Fitting an antibody to an acidic helical surface

The site on this bacterial DUF465 domain-containing protein posed a mixed chemical problem. Its helices displayed leucines, which favor burial, beside carboxylates, which are costly to strip of water unless given a polar partner. An antibody Fv had to accommodate both. All structures and binding effects described here were computed, and none was measured.

Target: MLGENHSLVHEFPEMKDKIAELAKTDDGFAEDMKTYDNLDKEIRKLELKDSPIDDGSMHQLKHDRSELKDSLHARLSD

Starting antibody: VH: QVQLQQSGPRLVRPSQTLSLTCAISGDSVTNSRYAWSWIRQSPSRGLEWLGRTGYKSSWQNDYAVSVKSRITVNPDTSRNQFTLQLNSVTPEDTALYYCARGRKLLRVWLFAYWGQGTLVTVSS VL: QSALTQPASVSGSPGQSITISCTGTSSDVFSELSYTWYQQHPDKAPKVLLYYMTFQPSGVSSRFSGSKSGNTASLTISGLQAEDQADYHCSSLLSPTLVVFGGGTKLTVL

A model of the two together, with the target as the first chain:
């Protein structure tokens, strides 16, 4: 594991221009994208640390990341 | 950008219905990314979420257990607003009432945009 | 069912760090991940400081940080400033649809 960046642009490189456009013109999209990137960063931080977090909590964080990613992707596909 | 403007009476007598209106500008009450809530504040109980209405393929309403039997929150799409009706009020319903735009994000409901507040006194 | 419990007041001097607690019962709070913190200055509506335990919206100072231990969420304000004098509210969920707030904490900057 190299602590890969799962940022929205990394996940959907073909949509890079639309992502940039929505981030400038849609405050809701911009805030959600920031939240997704923060959540991805927190998950990566926890995966690289030996800090105690139970498997159920880690599963829930990853589930939430996936749900938010799908929501953001739906906005991009409009 | 998004603004919520409240209106309604500031004095209501016991046993009557408290009615408040929240007009929305910069967004639509039908925007499925958000839901529209009423939250009140009093010195004795602090902030208290009362309920919401939101559009997701149909109108969905959720109400706090403490007021569920007396509350209705209704959208008005033609005027781009939503209303609070709280029936059978008592002096314990005296509070500063806010409308707020809510967003479910991850495992939280966020209230980032609020109306100006309406202090409603319930008194004979 | 159970309300979130906050201290009624806390105080600190400029430059210090202070912490405000928010405790729910483990059986009553829907998710450990559902805590949100609001700041409210007099005569103003609340403003989101932190959500999902620790995340900051755009425009919120990094002096505000969050943590959680067991069923207690904590808001920490570092480098305390006069403008931090306000009421602070925590919020969580009782179910996926039911929102609850704590009783609020008045912070006094000495």
């Amino acid at each position: 594991m190299l602590g890969e960046n799962h940022s929205l642009v990394h996940e959907f490189p073909e949509m890079k221009d639309k992502i940039a456009e929505l981030a400038k013109t849609d405050d809701g999209f911009a805030e959600d994208m920031k939240t997704y990137d923060n959540l991805d960063k927190e998950i990566r931080k926890l995966e690289l640390k030996d800090s105690p977090i139970d498997d159920g909590s880690m599963h829930q964080l990853k589930h939430d990341r996936s749900e938010l990613k799908d929501s953001l992707h739906a906005r991009l596909s409009d | 950008q998004v603004q919520l403007q409240q209106s309604g009476p500031r004095l209501v007598r016991p046993s009557q219905t408290l009615s408040l209106t929240c007009a929305i500008s910069g967004d639509s009450v039908t925007n499925s990314r958000y839901a529209w809530s009423w939250i009140r504040q009093s010195p004795s109980r602090g902030l208290e979420w009362l309920g919401r209405t939101g559009y997701k393929s149909s109108w969905q309403n959720d109400y706090a257990v403490s007021v569920k039997s007396r509350i209705t929150v209704n959208p008005d799409t033609s005027r781009n607003q939503f209303t609070l009706q709280l029936n059978s009020v008592t002096p314990e319903d005296t509070a500063l009432y806010y409308c707020a735009r809510g967003r479910k994000l991850l495992r939280v409901w966020l209230f980032a945009y609020w109306g100006q507040g309406t202090l409603v006194t319930v008194s004979s | 069912q159970s309300a979130l419990t906050q201290p009624a007041s806390v105080s600190g001097s400029p430059g210090q760090s202070i912490t405000i607690s928010c405790t729910g019962t483990s059986s009553d709070v829907f998710s450990e991940l559902s805590y949100t913190w609001y700041q409210q200055h007099p005569d103003k509506a609340p403003k989101v400081l932190l959500y999902y335990m620790t995340f900051q919206p755009s425009g919120v100072s990094s002096r505000f940080s969050g943590s959680k231990s067991g069923n207690t969420a904590s808001l920490t304000i570092s480098g305390l400033q006069a403008e931090d004098q306000a009421d602070y509210h925590c919020s969580s969920l009782l179910s996926p649809t039911l929102v609850v707030f704590g009783g609020g904490t008045k912070l006094t900057v000495l």

HC and LC mark the antibody's heavy and light chains, each numbered sequentially, and residues without a prefix belong to the target. At each step a script mutated the incumbent, the best design so far.

The first step was HC R33->G + HC L105->I. In CDR-H1, the arginine had formed a salt bridge with D32 while lying against the like-charged R75; in CDR-H3, the leucine had touched T35. Predicted binding was essentially unchanged, and neither mutation was kept. Glycine made no lasting contact, while isoleucine reached D32, T35 and L68. Added packing and relief of repulsion may have offset the lost salt bridge.

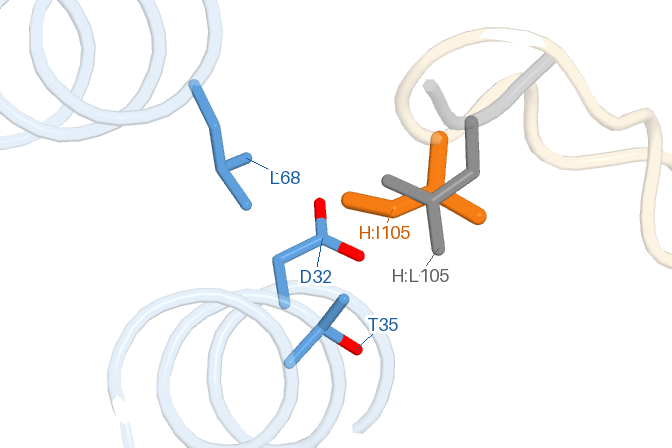
HC L105->I is shown with D32, T35 and L68, with the old side chain gray, the new one orange and target residues blue. The close-ups each come from a single predicted structure, whose polar contacts are dashed; the discussion ignores those that don't recur across predictions.

Next came LC E32->S + LC Q56->L. The glutamate in CDR-L1 had grazed S57, and the CDR-L2 glutamine had shared a backbone hydrogen bond with K34. This left predicted binding about the same and the incumbent in place. Serine had no steady partner and leucine only brushed K34, suggesting that these contacts contributed little.

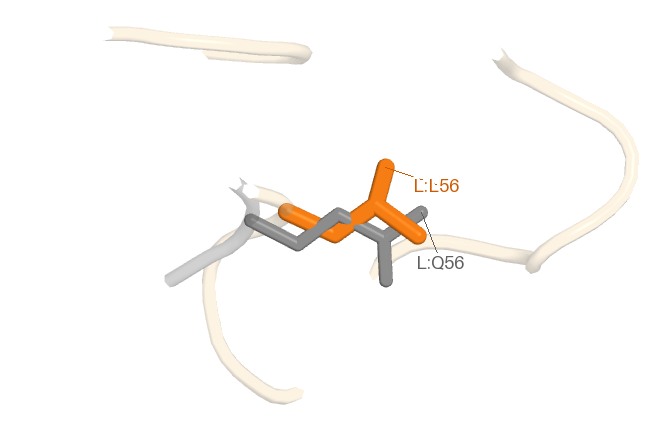
LC Q56->L is shown with no target residue near enough to draw.

Step three, HC R33->G + LC E32->Y, replaced the arginine beside D32 and R75 and the glutamate near S57. Predicted binding was effectively unchanged, so the pair was set aside. Tyrosine settled against I53 and L61 in a shifted pose, and HC R103 paired with E31. However, HC L106 left T35 and L39, and LC Y52 left L61, so gains and losses probably cancelled.

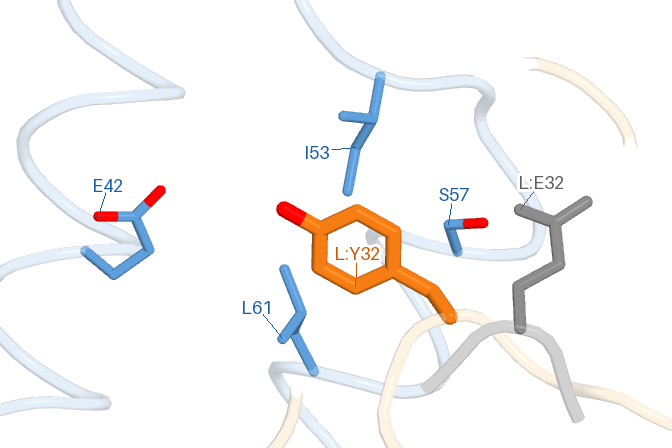
LC E32->Y appears with E42, I53, S57 and L61.

Step four was HC R107->K + LC F55->Y. The CDR-H3 arginine had made a salt bridge with D64 and a hydrogen bond to Q60, while the CDR-L2 phenylalanine had covered T35, N38 and L39. Predicted binding was reduced, and the incumbent stayed. The variant could not be placed reliably. Lysine retains the charge but lacks arginine's broad array of hydrogen-bond donors, and tyrosine adds a hydroxyl that needs a partner; either might have mattered.

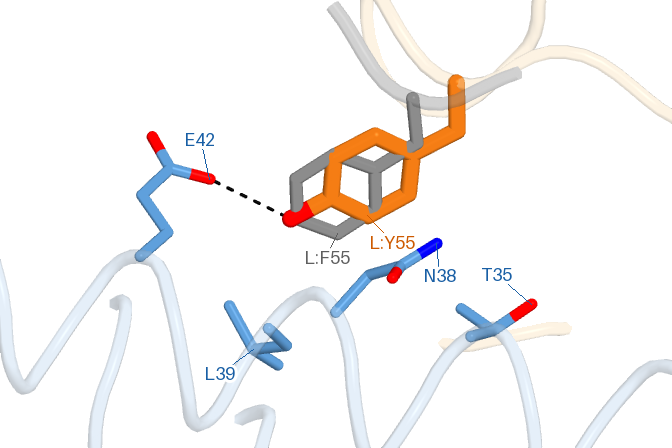
LC F55->Y is drawn beside T35, N38, L39 and E42.

In step five, HC L106->V + LC P57->Y, the CDR-H3 leucine had nestled among T35, L39, D64 and L68, and the CDR-L2 proline had skimmed E31 and K34. There was no clear change in predicted binding, and neither mutation advanced. Valine touched D64 and E67, while tyrosine lay against E31 and hydrogen-bonded to it. That gain may have balanced the lost contact with the target's leucines.

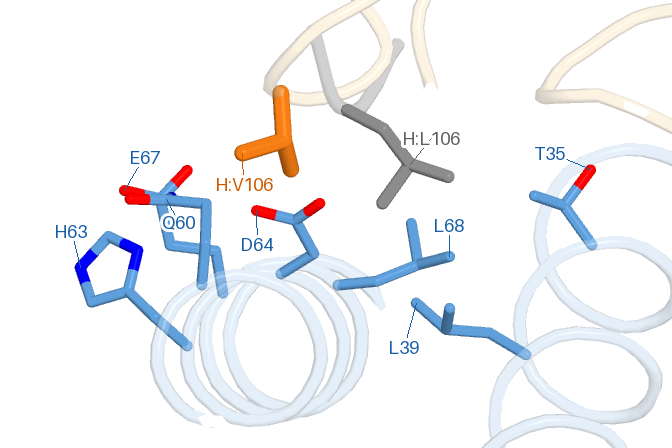
HC L106->V is shown among T35, L39, D64, E67 and L68.

Step six combined HC Y34->K + LC Y52->D. The first tyrosine, in CDR-H1, had no steady contact; the second, in CDR-L2, had rested on L39, L61 and D64, hydrogen-bonding to the aspartate. Predicted binding was sharply reduced, and both were discarded. No dependable pose emerged. Replacing an aromatic ring with a negative charge beside D64 was a plausible cause, although the HC mutation could also have disturbed its loop.

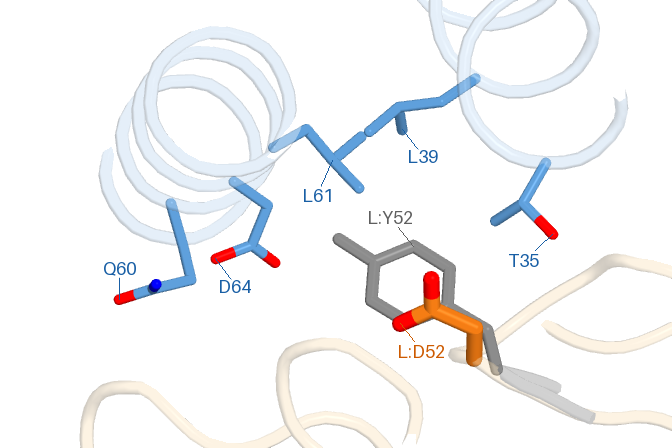
LC Y52->D appears with T35, L39, Q60, L61 and D64.

Step seven, HC R107->K + LC F55->G, revisited the arginine on Q60 and D64 and the ring over T35, N38 and L39. The pair reduced predicted binding and was dropped. Its pose was uncertain, but glycine could hardly have replaced the ring's packing. The lysine, shared with step four, was also a suspect.

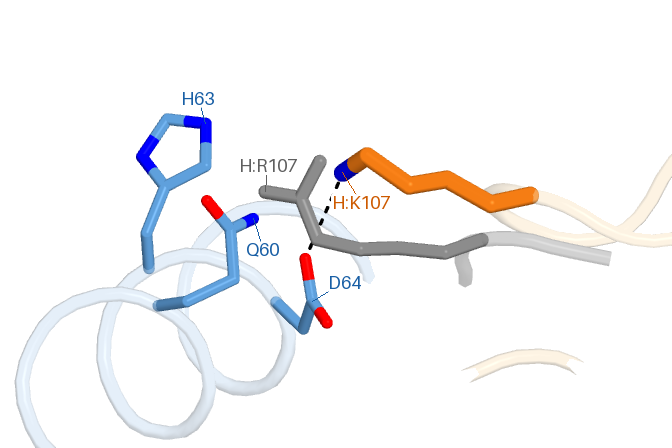
HC R107->K is drawn with Q60, H63 and D64.

In step eight, HC R103->Y + HC R107->N replaced the CDR-H3 arginines that had paired with D32 and D64, respectively. The incumbent remained, because predicted binding was reduced. Tyrosine only grazed D32, T35 and L68, and asparagine hydrogen-bonded to D64. The pose shifted, costing HC L106 and LC F55 some packing. Neutral groups seemed poor substitutes for cations facing these carboxylates.

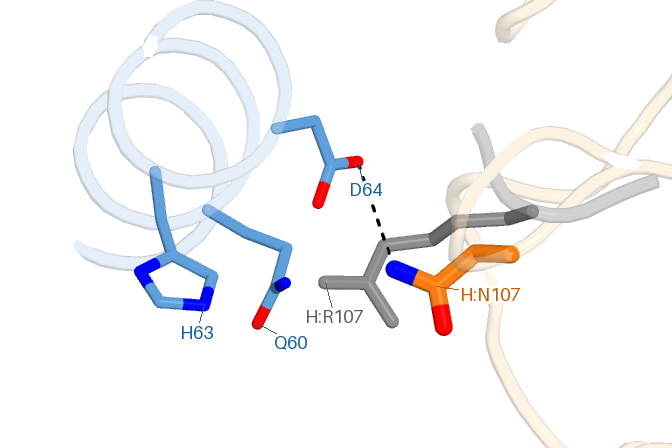
HC R107->N is shown beside Q60, H63 and D64.

Step nine, HC R107->T + LC Y52->H, altered partners of D64 that had also touched Q60 (the arginine) and L39 and L61 (the tyrosine). Predicted binding was greatly reduced, and the variant was rejected. With no trustworthy pose, the cause could only be inferred: both chains may have lost their hold around D64 at once.

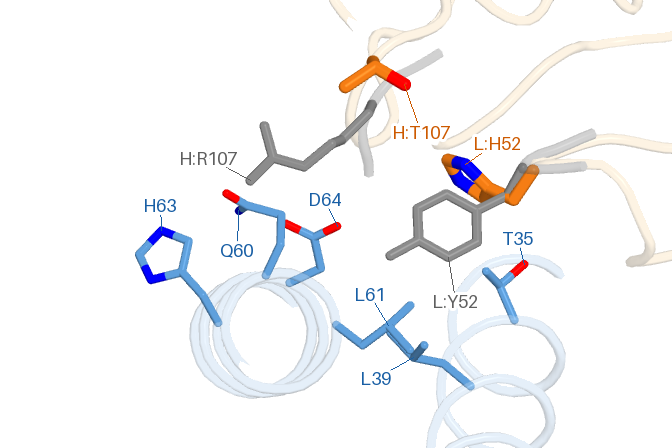
HC R107->T + LC Y52->H is overlaid on the earlier pose, with T35, L39, Q60, L61, H63 and D64.

Step ten made LC Q56->Y + LC P57->Q, where glutamine had its backbone hydrogen bond with K34 and proline had lightly touched E31 and K34. With predicted binding reduced, the starting antibody stayed. Neither new residue held a contact, and packing was lost between HC L106 and T35 and between HC R107 and D64. The local contacts did not readily explain this, since losing the K34 bond had been tolerated in step two.

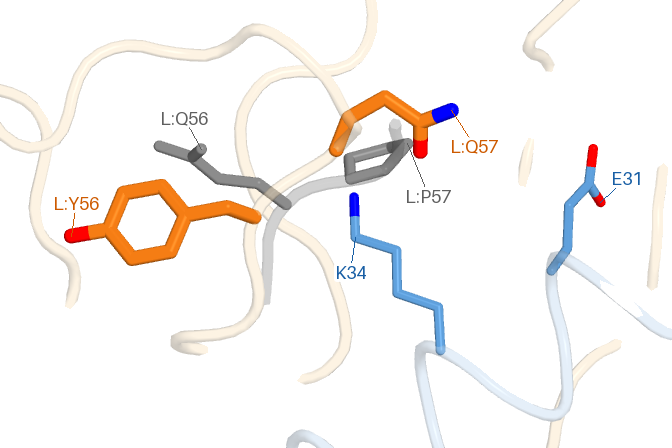
LC Q56->Y + LC P57->Q appears with E31 and K34.

Step eleven was LC L33->F + LC M53->A. The CDR-L1 leucine had lain against Q60 and L61, whereas the CDR-L2 methionine had no steady contact. Predicted binding was improved, and both mutations entered the new incumbent. Phenylalanine covered S57 as well as Q60 and L61, while alanine stayed clear of the target. Elsewhere, LC S31 gained a hydrogen bond to Q60 and HC R33 a salt bridge with D26. The larger ring may have fitted this patch better, though an indirect effect of alanine remained possible.

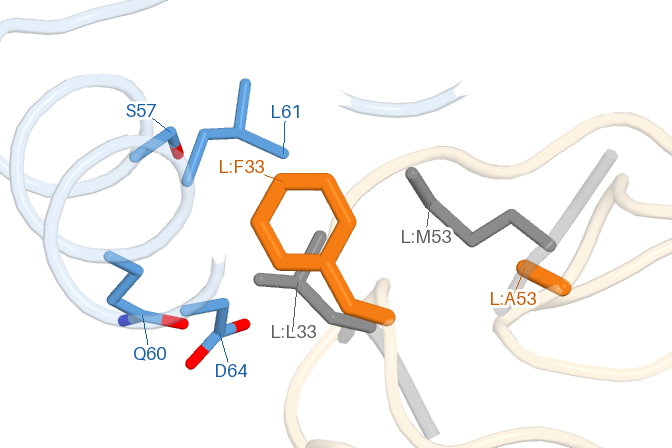
LC L33->F + LC M53->A is drawn with S57, Q60, L61 and D64.

On that background, step twelve tried HC R103->K + LC F55->I, changing the salt-bridge partner of D32 and the ring on T35, N38 and L39. Predicted binding was reduced, and neither was retained. Lysine preserved the bridge, but isoleucine reached only N38 and L39; HC L106 also lost L68, and LC F33 lost Q60. Looser packing across the interface was a likely reason.

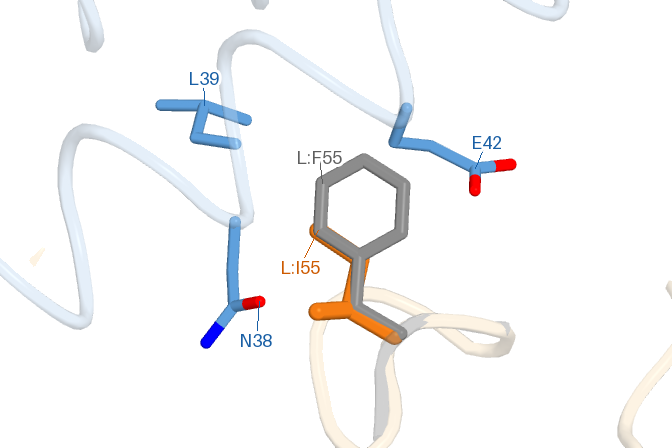
LC F55->I is shown with N38, L39 and E42, with the old binder overlaid on the new pose.

Step thirteen paired HC R33->Y + HC L106->V. The arginine had bridged to D26 near R75, and the leucine had touched T35, L39, D64 and L68. Predicted binding stayed roughly level, leaving the incumbent in place. Tyrosine leaned on R75 and hydrogen-bonded to D78, valine met D64, E67 and L68, and LC Y52 slipped off L61. One set of contacts had apparently been traded for a comparable one.

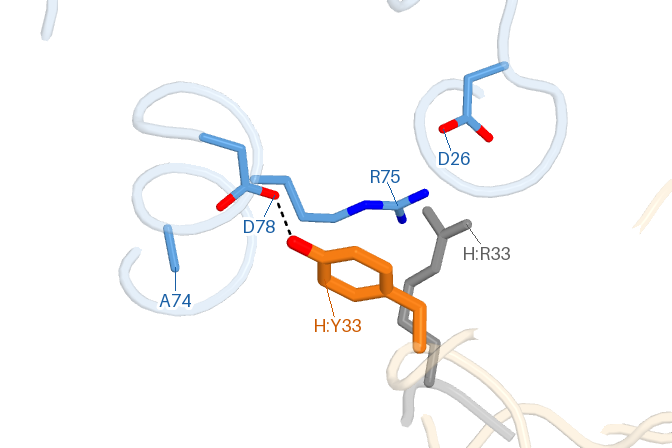
HC R33->Y appears with D26, A74, R75 and D78.

Step fourteen, HC L106->E + LC E32->F, replaced the same leucine and a glutamate that by then hydrogen-bonded to S57. Predicted binding was severely reduced, and the pair was abandoned. No reliable pose was found. Because valine at HC 106 and an aromatic ring at LC 32 had been tolerated earlier, suspicion fell on the new carboxylate, introduced between the target's leucines and near D64.

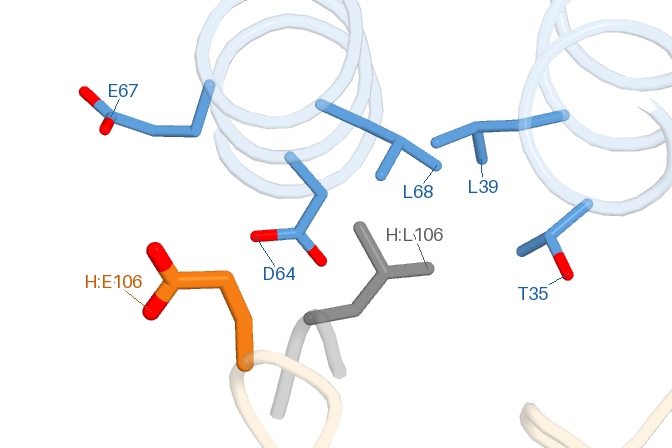
HC L106->E is drawn among T35, L39, D64, E67 and L68.

Step fifteen made LC T54->L + LC P57->Y in CDR-L2. The threonine had lacked a steady contact, and the proline had just brushed K34. Predicted binding was greatly improved, and the variant became the incumbent. Leucine rested against E42, while tyrosine lay on E31 and hydrogen-bonded to it. HC R103 gained a salt bridge with E31 and a hydrogen bond to the G28 backbone, although LC F55 lost T35. The new side chains probably extended the interface over the glutamates' nonpolar stems. The same tyrosine had brought no net gain in step five, so the benefit may have depended on the new leucine or the different background.

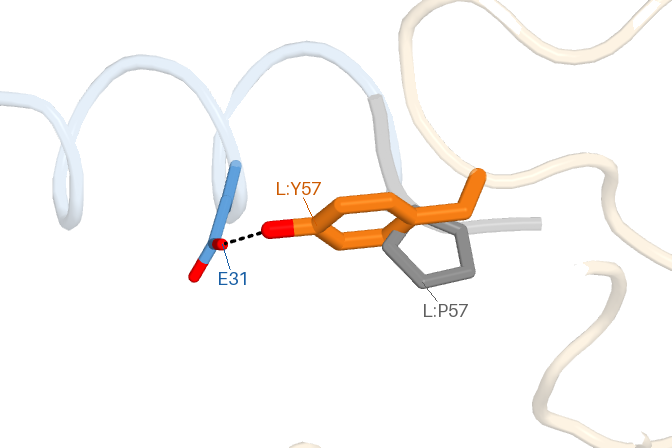
LC P57->Y is shown beside E31.

The best design overall carried LC L33->F + LC M53->A + LC T54->L + LC P57->Y, and its predicted binding was greatly improved over the start, with a confidently modelled interface.

Final antibody: VH: QVQLQQSGPRLVRPSQTLSLTCAISGDSVTNSRYAWSWIRQSPSRGLEWLGRTGYKSSWQNDYAVSVKSRITVNPDTSRNQFTLQLNSVTPEDTALYYCARGRKLLRVWLFAYWGQGTLVTVSS VL: QSALTQPASVSGSPGQSITISCTGTSSDVFSEFSYTWYQQHPDKAPKVLLYYALFQYSGVSSRFSGSKSGNTASLTISGLQAEDQADYHCSSLLSPTLVVFGGGTKLTVL

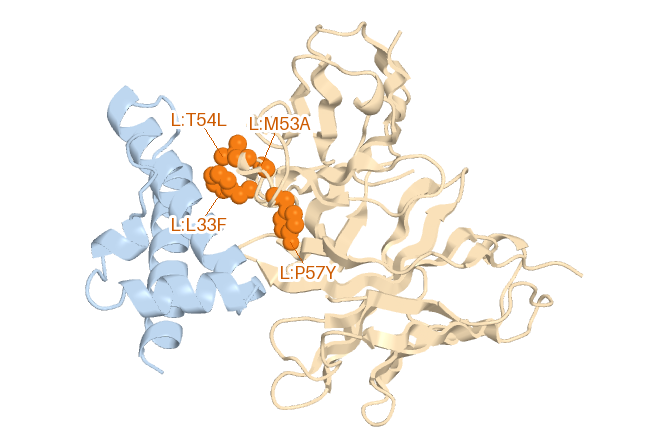
The whole complex is shown with the target pale blue, the antibody pale orange and the mutated side chains as orange spheres.

The predictions favored cations facing the target's carboxylates, with HC R107 at D64 and Q60 and HC R103 at E31 and D32. Around L39 they favored nonpolar packing from HC L106, LC F55 and LC Y52, which also hydrogen-bonded to D64. Gains accompanied larger side chains flanking this core: phenylalanine at LC 33, leucine at LC 54 and tyrosine at LC 57. HC 33 and LC 32 appeared more permissive. Because mutations came in pairs, each individual preference remained an inference, but the predictions argued against acidic residues at HC 106 or LC 52, and against replacing the CDR-H3 arginines at HC 103 and 107 or the rings at LC 52 and 55, even with similar side chains.